The target is a bacterial GIY-YIG domain-containing protein; the sequence used here may be only one domain of it.

Target sequence: MYYVYILKCANGKPYTGCTENLEERLERHNKGYVPATENRHPVGLVTHIVFSDKYKAFEFEKYLKSGSGRAFLNKHLI

Starting antibody Fv: VH: EVQLVESGGGLVQPGGSLRLSCAASGFSIYDVFMHWVRQAPGKGLEWVARILPVLGTPRYADSVKGRFTISADTSKNTAYLQMNSLRAEDTAVYYCSRDFNSGGEDKPVWGQGTLVTVSS VL: DIQMTQSPSSLSASVGDRVTITCRASQDIDSYLAWYQQKPGKAPKLLIYSKGRLSSGVPSRFSGSRSGTDFTLTISSLQPEDFATYYCQQDKSPRRTFGQGTKVEIK

A model of the two together, with the target as the first chain:
């Protein structure tokens, strides 16, 4: 299974990631081992979306990082 | 103030069951790792179990696997340890602990412990 | 499981002594090792965590180091309040393990 997940971060901007192992990835965020969120704590999990197809998960993450995807994320996911 | 308070310990006969509670305050357990760690009288620390409540992904030490169940109720902000088929070697103080959070800025928090005695 | 072999099991030292406690992992755990201090009747207290980082409020006389799978806790100048039992813990694996503990007694 492939997870697209969204964290609420201290800088007011959401963080979007994609992983095969959400438990391990969240542990690394919580411990400060993920560079992209290292200076953006506290972080909190807002939403995670599960895909069976890894390419659909990657494309959805890419979409959420786009201008239109960010609008969708802000309106519906957070 | 961040706090963990364990309860539910006591005296129980071998083969019996007991449910421990860990009530959290000052933070939400939803997306943090919660642990149980035990210490037999005069002995060292032994990790027992952990859970990430949002995913419900429990992990267990081999010594308790199949007998103990860790769970969480996020609406009550409480973690639990259901202990079945208890043995004398399960006699210990049981600590609840929250792992690192907030990128390592929030250090582990421990409760005061609750004593479980398994004796005839 | 990853076994943590801690030594010595106990030691006696005088105030001001340099004290070292070692912990060896049975396999590579990178730098994911913590050191805890526990006083009688109290819950463990975090001293050192991953990559030898000192927990906030812990005196600078405490330090942690690594050489491969061997880890060392050092107390550079032992104080009366350092009487306690010390545990290493690996947190590389979701299934955590502790060392057996080292009791430090003040002469």
């Amino acid at each position: 299974m492939y997870y697209v997940y969204i964290l609420k971060c201290a800088n007011g901007k959401p963080y979007t990631g994609c992983t095969e192992n959400l438990e391990e990835r969240l542990e690394r965020h919580n411990k400060g081992y993920v560079p992209a969120t290292e200076n953006r704590h506290p972080v909190g999990l807002v939403t995670h979306i599960v895909f069976s197809d890894k390419y659909k998960a990657f494309e959805f993450e890419k979409y959420l990082k786009s201008g239109s995807g960010r609008a969708f994320l802000n309106k519906h996911l957070i | 103030e961040v706090q963990l308070v364990e309860s539910g310990g006591g005296l129980v006969q071998p083969g019996g069951s007991l449910r421990l509670s860990c009530a959290a305050s000052g933070f939400s357990i939803y997306d943090v790792f919660m642990h149980w760690v035990r210490q037999a009288p005069g002995k060292g620390l032994e990790w027992v179990a952990r859970i990430l409540p949002v995913l419900g992904t429990p992990r267990y030490a081999d010594s308790v696997k199949g007998r103990f169940t860790i769970s969480a109720d996020t609406s009550k902000n409480t973690a639990y340890l259901q202990m079945n088929s208890l043995r004398a070697e399960d006699t210990a103080v049981y600590y609840c602990s929250r792992d690192f959070n907030s990128g390592g800025e929030d250090k582990p928090v421990w409760g005061q412990g609750t004593l479980v005695t398994v004796s005839s | 499981d990853i076994q943590m072999t801690q030594s010595p099991s106990s030691l006696s030292a005088s105030v001001g002594d340099r004290v070292t406690i070692t912990c060896r992992a049975s396999q590579d755990i990178d730098s994911y090792l913590a050191w805890y201090q526990q006083k009688p009747g109290k819950a463990p207290k975090l001293l050192i965590y991953s990559k030898g980082r000192l927990s906030s409020g812990v005196p600078s006389r405490f330090s942690g180091s690594r050489s491969g799978t061997d880890f060392t806790l050092t107390i550079s100048s032992l104080q009366p309040e350092d009487f306690a039992t010390y545990y290493c813990q690996q947190d590389k694996s979701p299934r955590r393990t502790f060392g057996q503990g080292t009791k430090v007694e003040i002469k």

The site centres on a helical stretch of the target, Leu22 to Lys31, and extends to neighbouring loops and a strand carrying Leu45 and His48. Antibody residues are labelled heavy or light and numbered sequentially along each chain; all others belong to the target. Every structure and outcome here is a computational prediction, with no measurement of binding.

## Mutant 1

The heavy chain takes valine in place of Thr57, which hydrogen-bonds to Glu23, and proline in place of Ser102, which rests against Pro42. The pair is predicted to be damaging. No reliable pose emerges, although proline may constrain the CDR-H3 backbone unfavourably.

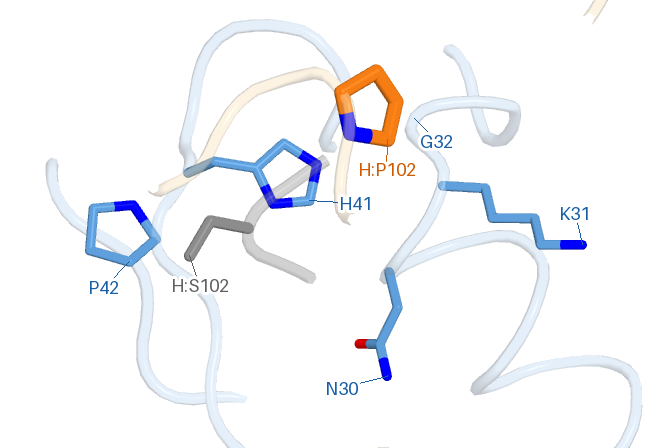
Proline in place of heavy Ser102, overlaid on the earlier pose near Asn30, His41 and Pro42, with the old side chain gray, the new one orange and target residues blue. Dashes in these pictures mark polar contacts in a single prediction; a bond that most other predictions lack is treated as absent in the text.

## Mutant 2

Tryptophan stands in place of heavy Phe33, which lies against Glu23 and Glu27, and threonine in place of heavy Asn101, which grazes Asn30. The prediction is that these edits are damaging. The mutant cannot be placed with confidence, so crowding by the larger ring is only a possibility.

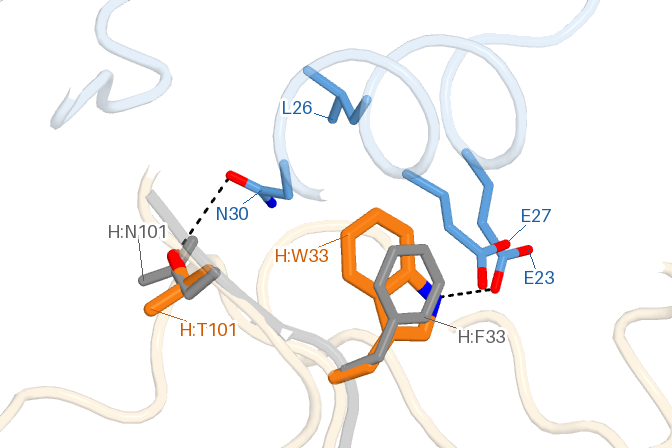
Tryptophan in place of heavy Phe33 and threonine in place of heavy Asn101, with Glu23, Leu26, Glu27 and Asn30.

## Mutant 3

This mutant has asparagine in place of heavy Gly103, whose backbone bonds to that of Asn30, and glutamate in place of light Asp91, which forms a salt bridge with Lys31. It is predicted to be damaging. The salt bridge survives, but Asn103 only brushes Pro42, and heavy Asp31, Gly103 and Gly104 lose their backbone bonds to Asn30. The loop may need glycine's flexibility.

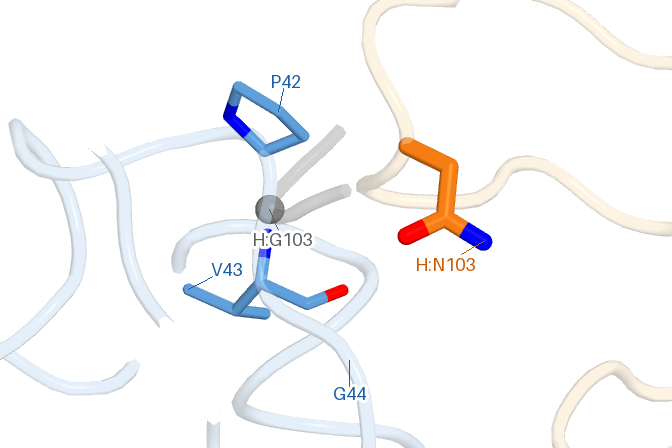
Asparagine in place of heavy Gly103 near Pro42, Val43 and Gly44, with the old binder overlaid on the new pose.

## Mutant 4

The edits are glutamate in place of heavy Arg50, salt-bridged to Glu23 and Glu27, and arginine in place of light Tyr32, which leans on Tyr33. Together they are predicted to be severely damaging. The pose is uncertain, but an acid facing the target's glutamates would plausibly be repelled.

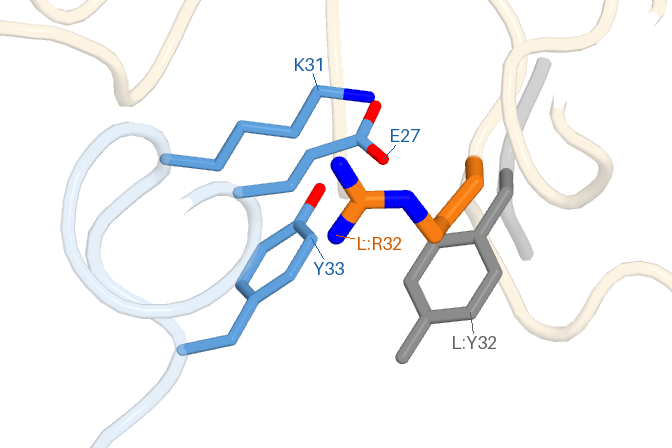
Arginine in place of light Tyr32, overlaid on the earlier pose near Glu27, Lys31 and Tyr33.

## Mutant 5

Heavy Asp31 touches Leu45 and hydrogen-bonds to its backbone and to Asn30, while heavy Phe100 lies against Lys31. Asparagine in place of Asp31 with tyrosine in place of Phe100 is predicted to be advantageous, and becomes the best design so far. Asn31 keeps the bond to Leu45, and Tyr100 stays against Lys31. Heavy Phe33 reaches Leu26, and heavy Asn101 takes over from the loop glycines in bonding to Asn30. A neutral amide may suit the surroundings of Leu45, though neither edit is tested alone.

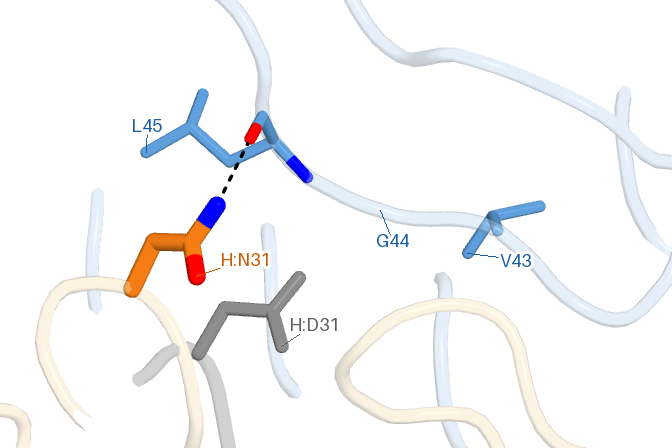
Asparagine in place of heavy Asp31, with Val43, Gly44 and Leu45.

## Mutant 6

The heavy chain receives aspartate in place of Asn31, which bonds to the Leu45 backbone, and tyrosine in place of Arg59, which is salt-bridged to Glu23. The result is predicted to be damaging. Asp31 still bonds to Leu45, while Tyr59 merely rests against Glu23. The lost charge pair is a likely cost.

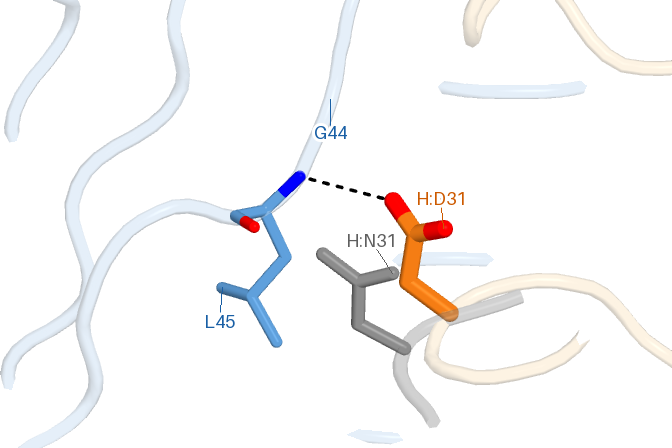
Aspartate in place of heavy Asn31, with Gly44 and Leu45.

## Mutant 7

Valine in place of heavy Thr57 and proline in place of heavy Ser102 return on the current background, where the old residues only skim Glu23 and Asn30, respectively. Again the pair is predicted to be damaging. Val57 settles against Glu23, while Pro102 makes faint contact with Pro42, Val43 and Gly44. Proline's rigidity and lack of a backbone NH may suit this loop poorly.

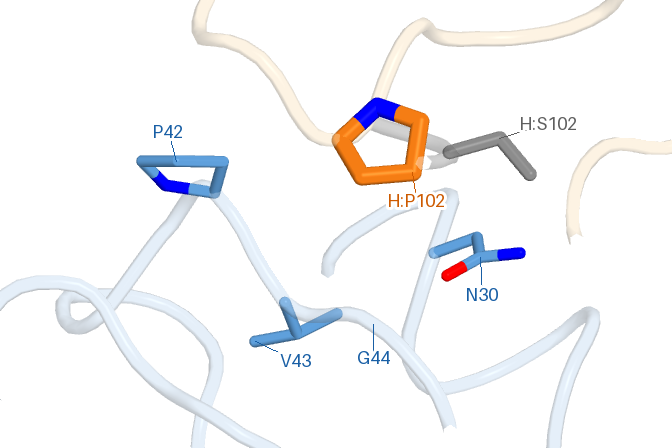
Proline in place of heavy Ser102, with Asn30, Pro42, Val43 and Gly44.

## Mutant 8

Here threonine is in place of heavy Pro58, which has no stable target contact, and glutamate is in place of light Asp91, the salt-bridge partner of Lys31. The combination is predicted to be advantageous and is carried forward. Thr58 stays clear of the target. Glu91 keeps the salt bridge and adds hydrogen bonds to Tyr33 and, through backbone, to Arg28, while heavy Ser102 gains a backbone bond to Asn30. Glutamate's longer reach may help, which would point to the Gly103 edit as the liability in mutant 3.

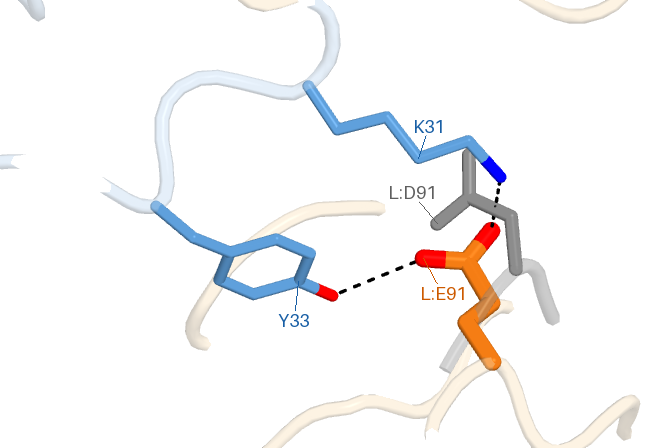
Glutamate in place of light Asp91, with Lys31 and Tyr33.

## Mutant 9

The heavy chain gains lysine in place of Val32, which makes no lasting contact, and isoleucine in place of Asn101, which sits against Asn30. These edits are predicted to be advantageous, and both join the best design so far. Lys32 also stays off the target, but Ile101 spans Asn30 and Pro42, and heavy Ser102 now bonds to His41. The branched hydrocarbon probably covers this surface better than an amide.

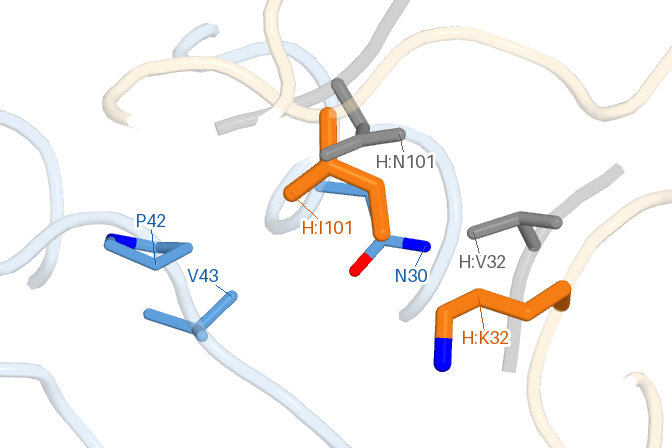
Isoleucine in place of heavy Asn101 and lysine in place of heavy Val32, with Asn30, Pro42 and Val43.

## Mutant 10

Tryptophan is put in place of heavy Tyr30, which has no steady partner, and serine in place of heavy Asp99, which pairs with Lys31 but lies near the like-charged Glu27. The mutant is predicted to be damaging. Trp30 reaches Val46, Ser99 scarcely meets Lys31, and heavy Ile101 leaves Pro42. The salt bridge may be worth more than relief from the repulsion.

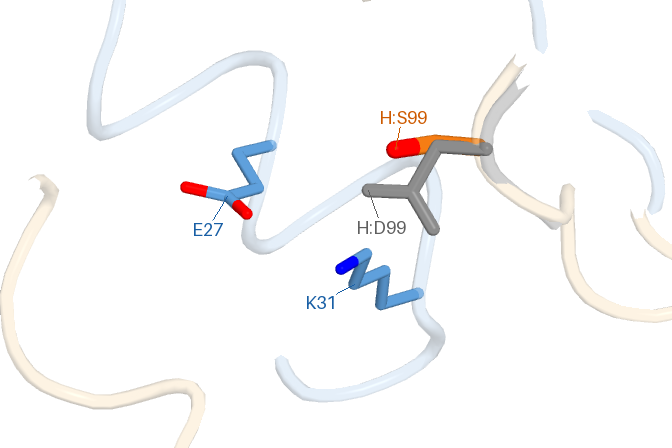
Serine in place of heavy Asp99, with Glu27 and Lys31.

## Mutant 11

Heavy Thr57 hydrogen-bonds to Glu23, and heavy Ser102 touches Lys31 and bonds to His41 and the Asn30 backbone. With valine in place of Thr57 and histidine in place of Ser102, the change is predicted to be advantageous, and both edits are kept. Val57 rests on Glu23. His102 retains the Asn30 bond, lies against Gly32 and Glu38, and bonds to the Glu38 backbone; light Arg53 also engages Lys31 and Gly32. The polar ring seems to suit this target loop, and the contrast with mutants 1 and 7 suggests that proline was their problem.

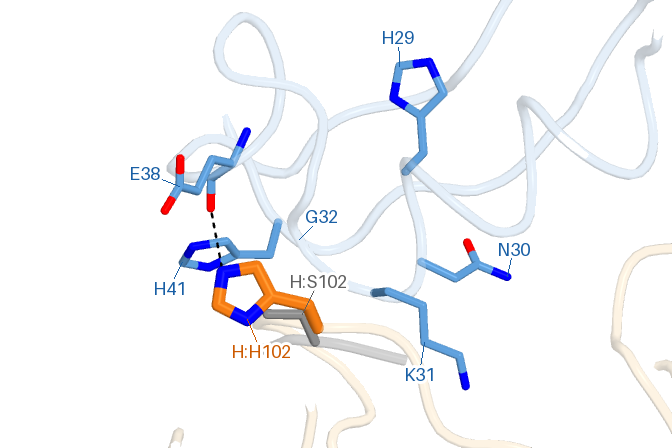
Histidine in place of heavy Ser102, with Asn30, Lys31, Gly32, Glu38 and His41.

## Mutant 12

The edits are asparagine in place of heavy Gly104, in slight contact with His41, and glycine in place of light Ser50, which abuts Tyr33. They are predicted to be damaging. Asn104 only grazes Pro42. Gly50 makes a backbone bond to Tyr33, but light Ser31 and Lys51 lose their hold on that residue, so a thinner cradle around its ring may be responsible.

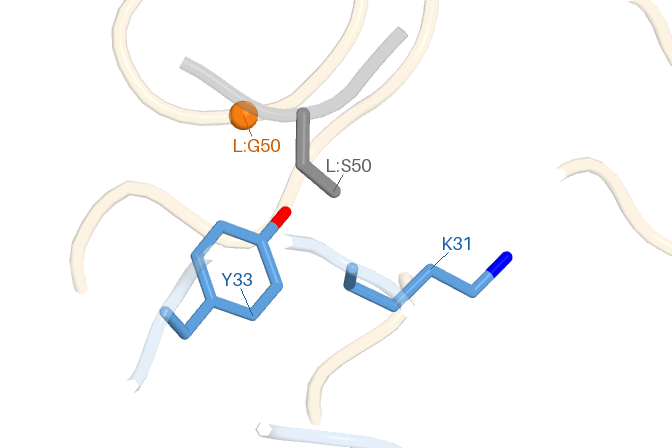
Glycine in place of light Ser50, with Lys31 and Tyr33.

## Mutant 13

The heavy chain carries methionine in place of Phe33, which covers Glu23, Leu26 and Glu27, and asparagine in place of Tyr100, which lies along Lys31 and hydrogen-bonds to it. The pair is predicted to be severely damaging. Asn100 preserves the Lys31 contacts, whereas Met33 hardly reaches the helix. A flexible chain is probably a poor substitute for the flat ring.

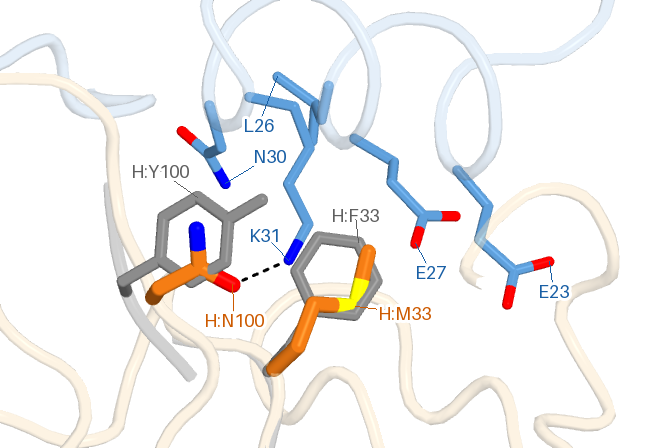
Methionine in place of heavy Phe33 and asparagine in place of heavy Tyr100, with Glu23, Leu26, Glu27, Asn30 and Lys31.

## Mutant 14

Lysine goes in place of heavy Phe33, the ring against the helix, and tyrosine in place of heavy Val57, which touches Glu23. This too is predicted to be highly damaging. No dependable pose is found; loss of the ring and added bulk at position 57 are both possible causes.

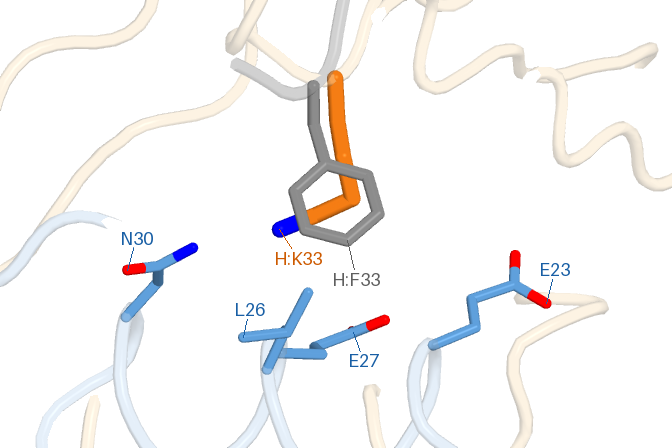
Lysine in place of heavy Phe33, with Glu23, Leu26, Glu27 and Asn30.

## Mutant 15

This mutant has lysine in place of heavy Arg59, paired with Glu23, and phenylalanine in place of heavy Tyr100, hydrogen-bonded to Lys31. The edits are predicted to be strongly damaging. Lys59 keeps the salt bridge, but Phe100 touches Lys31 without bonding to it, and heavy His102 loosens from Glu38. The hydroxyl and arginine's broader charged group may both matter, though the contacts hardly explain so large a loss.

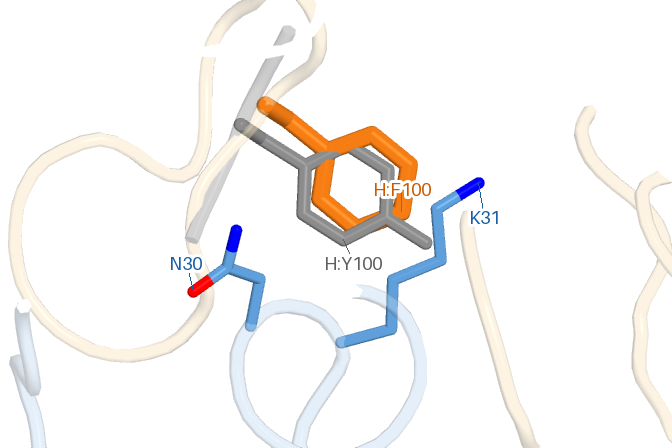
Phenylalanine in place of heavy Tyr100, with Asn30 and Lys31.

## Mutant 16

Glutamine stands in place of heavy Arg59, the partner of Glu23, and asparagine in place of light Arg53, which pairs with Glu38 and bonds to the backbone of Lys31 and Gly32. The predicted effect is severely damaging. Gln59 keeps only a hydrogen bond to Glu23, and Asn53 loses steady contact. Neutral amides probably cannot replace the arginines' reach and charge.

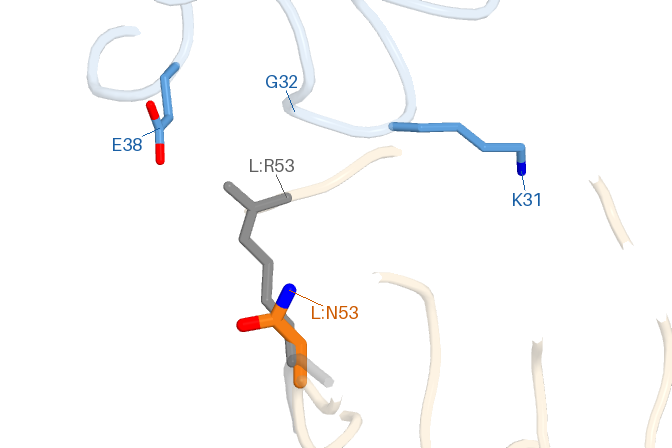
Asparagine in place of light Arg53, with Lys31, Gly32 and Glu38.

## Mutant 17

The heavy chain takes proline in place of Leu55, which nestles among Leu22, Glu23 and His48, and isoleucine in place of Gly103, which brushes His41. The mutant is predicted to be very damaging. Ile103 meets Gly32 and His41, but Pro55 leaves the target, heavy Val54 loses Leu45 and heavy His102 loses Glu38. Lost hydrophobic contact and a stiffer CDR-H3 may both contribute.

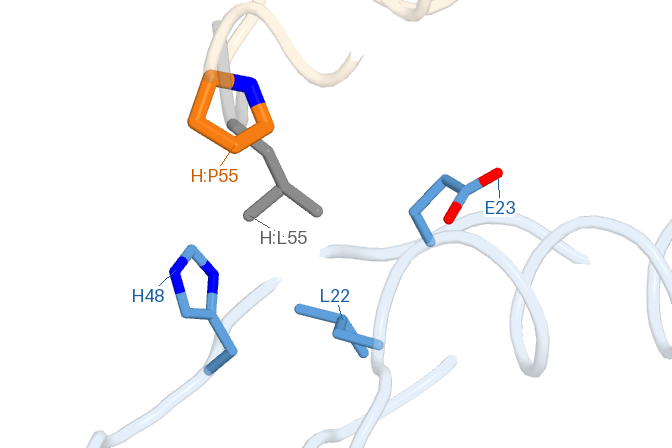
Proline in place of heavy Leu55, with Leu22, Glu23 and His48.

## The final design

The best design overall is mutant 11, which is predicted to bind far better than the start. It carries heavy Asn31, Lys32, Val57, Thr58, Tyr100, Ile101 and His102, together with light Glu91.

Final sequence: VH: EVQLVESGGGLVQPGGSLRLSCAASGFSIYNKFMHWVRQAPGKGLEWVARILPVLGVTRYADSVKGRFTISADTSKNTAYLQMNSLRAEDTAVYYCSRDYIHGGEDKPVWGQGTLVTVSS VL: DIQMTQSPSSLSASVGDRVTITCRASQDIDSYLAWYQQKPGKAPKLLIYSKGRLSSGVPSRFSGSRSGTDFTLTISSLQPEDFATYYCQQEKSPRRTFGQGTKVEIK

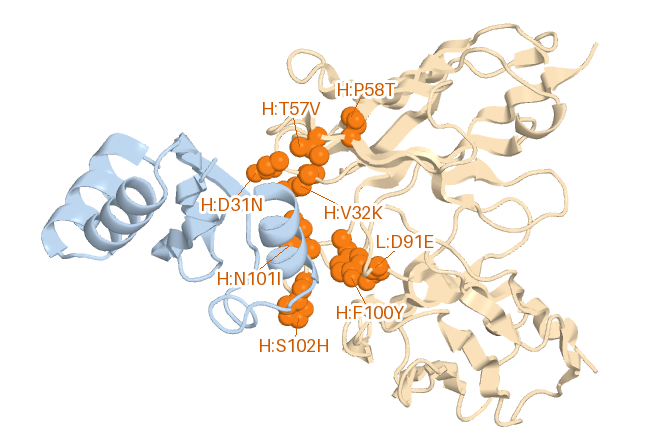
The final complex, with the target pale blue, the binder pale orange and side chains that differ from the start as orange spheres.

Because edits come in pairs, individual preferences are inferred. The predictions favour arginines facing the target's acids: heavy Arg50 and Arg59 and light Arg96 at the Glu23 and Glu27 patch, and light Arg53 at Glu38. Lys31 is best met by the acids of heavy Asp99 and light Glu91 and by the ring and hydroxyl of heavy Tyr100. Nonpolar contact comes from heavy Phe33 on the helix, Leu55 beside Leu22 and His48, Val54 at Leu45 and Ile101 at Asn30. Heavy Asn31 and His102 supply hydrogen bonds to the target's backbone, while light Tyr32 and Ser50 help enclose Tyr33.

The predictions argue against removing or reversing those charges, replacing heavy Phe33, placing proline at heavy position 55 or 102, and adding side chains to heavy Gly103 and Gly104.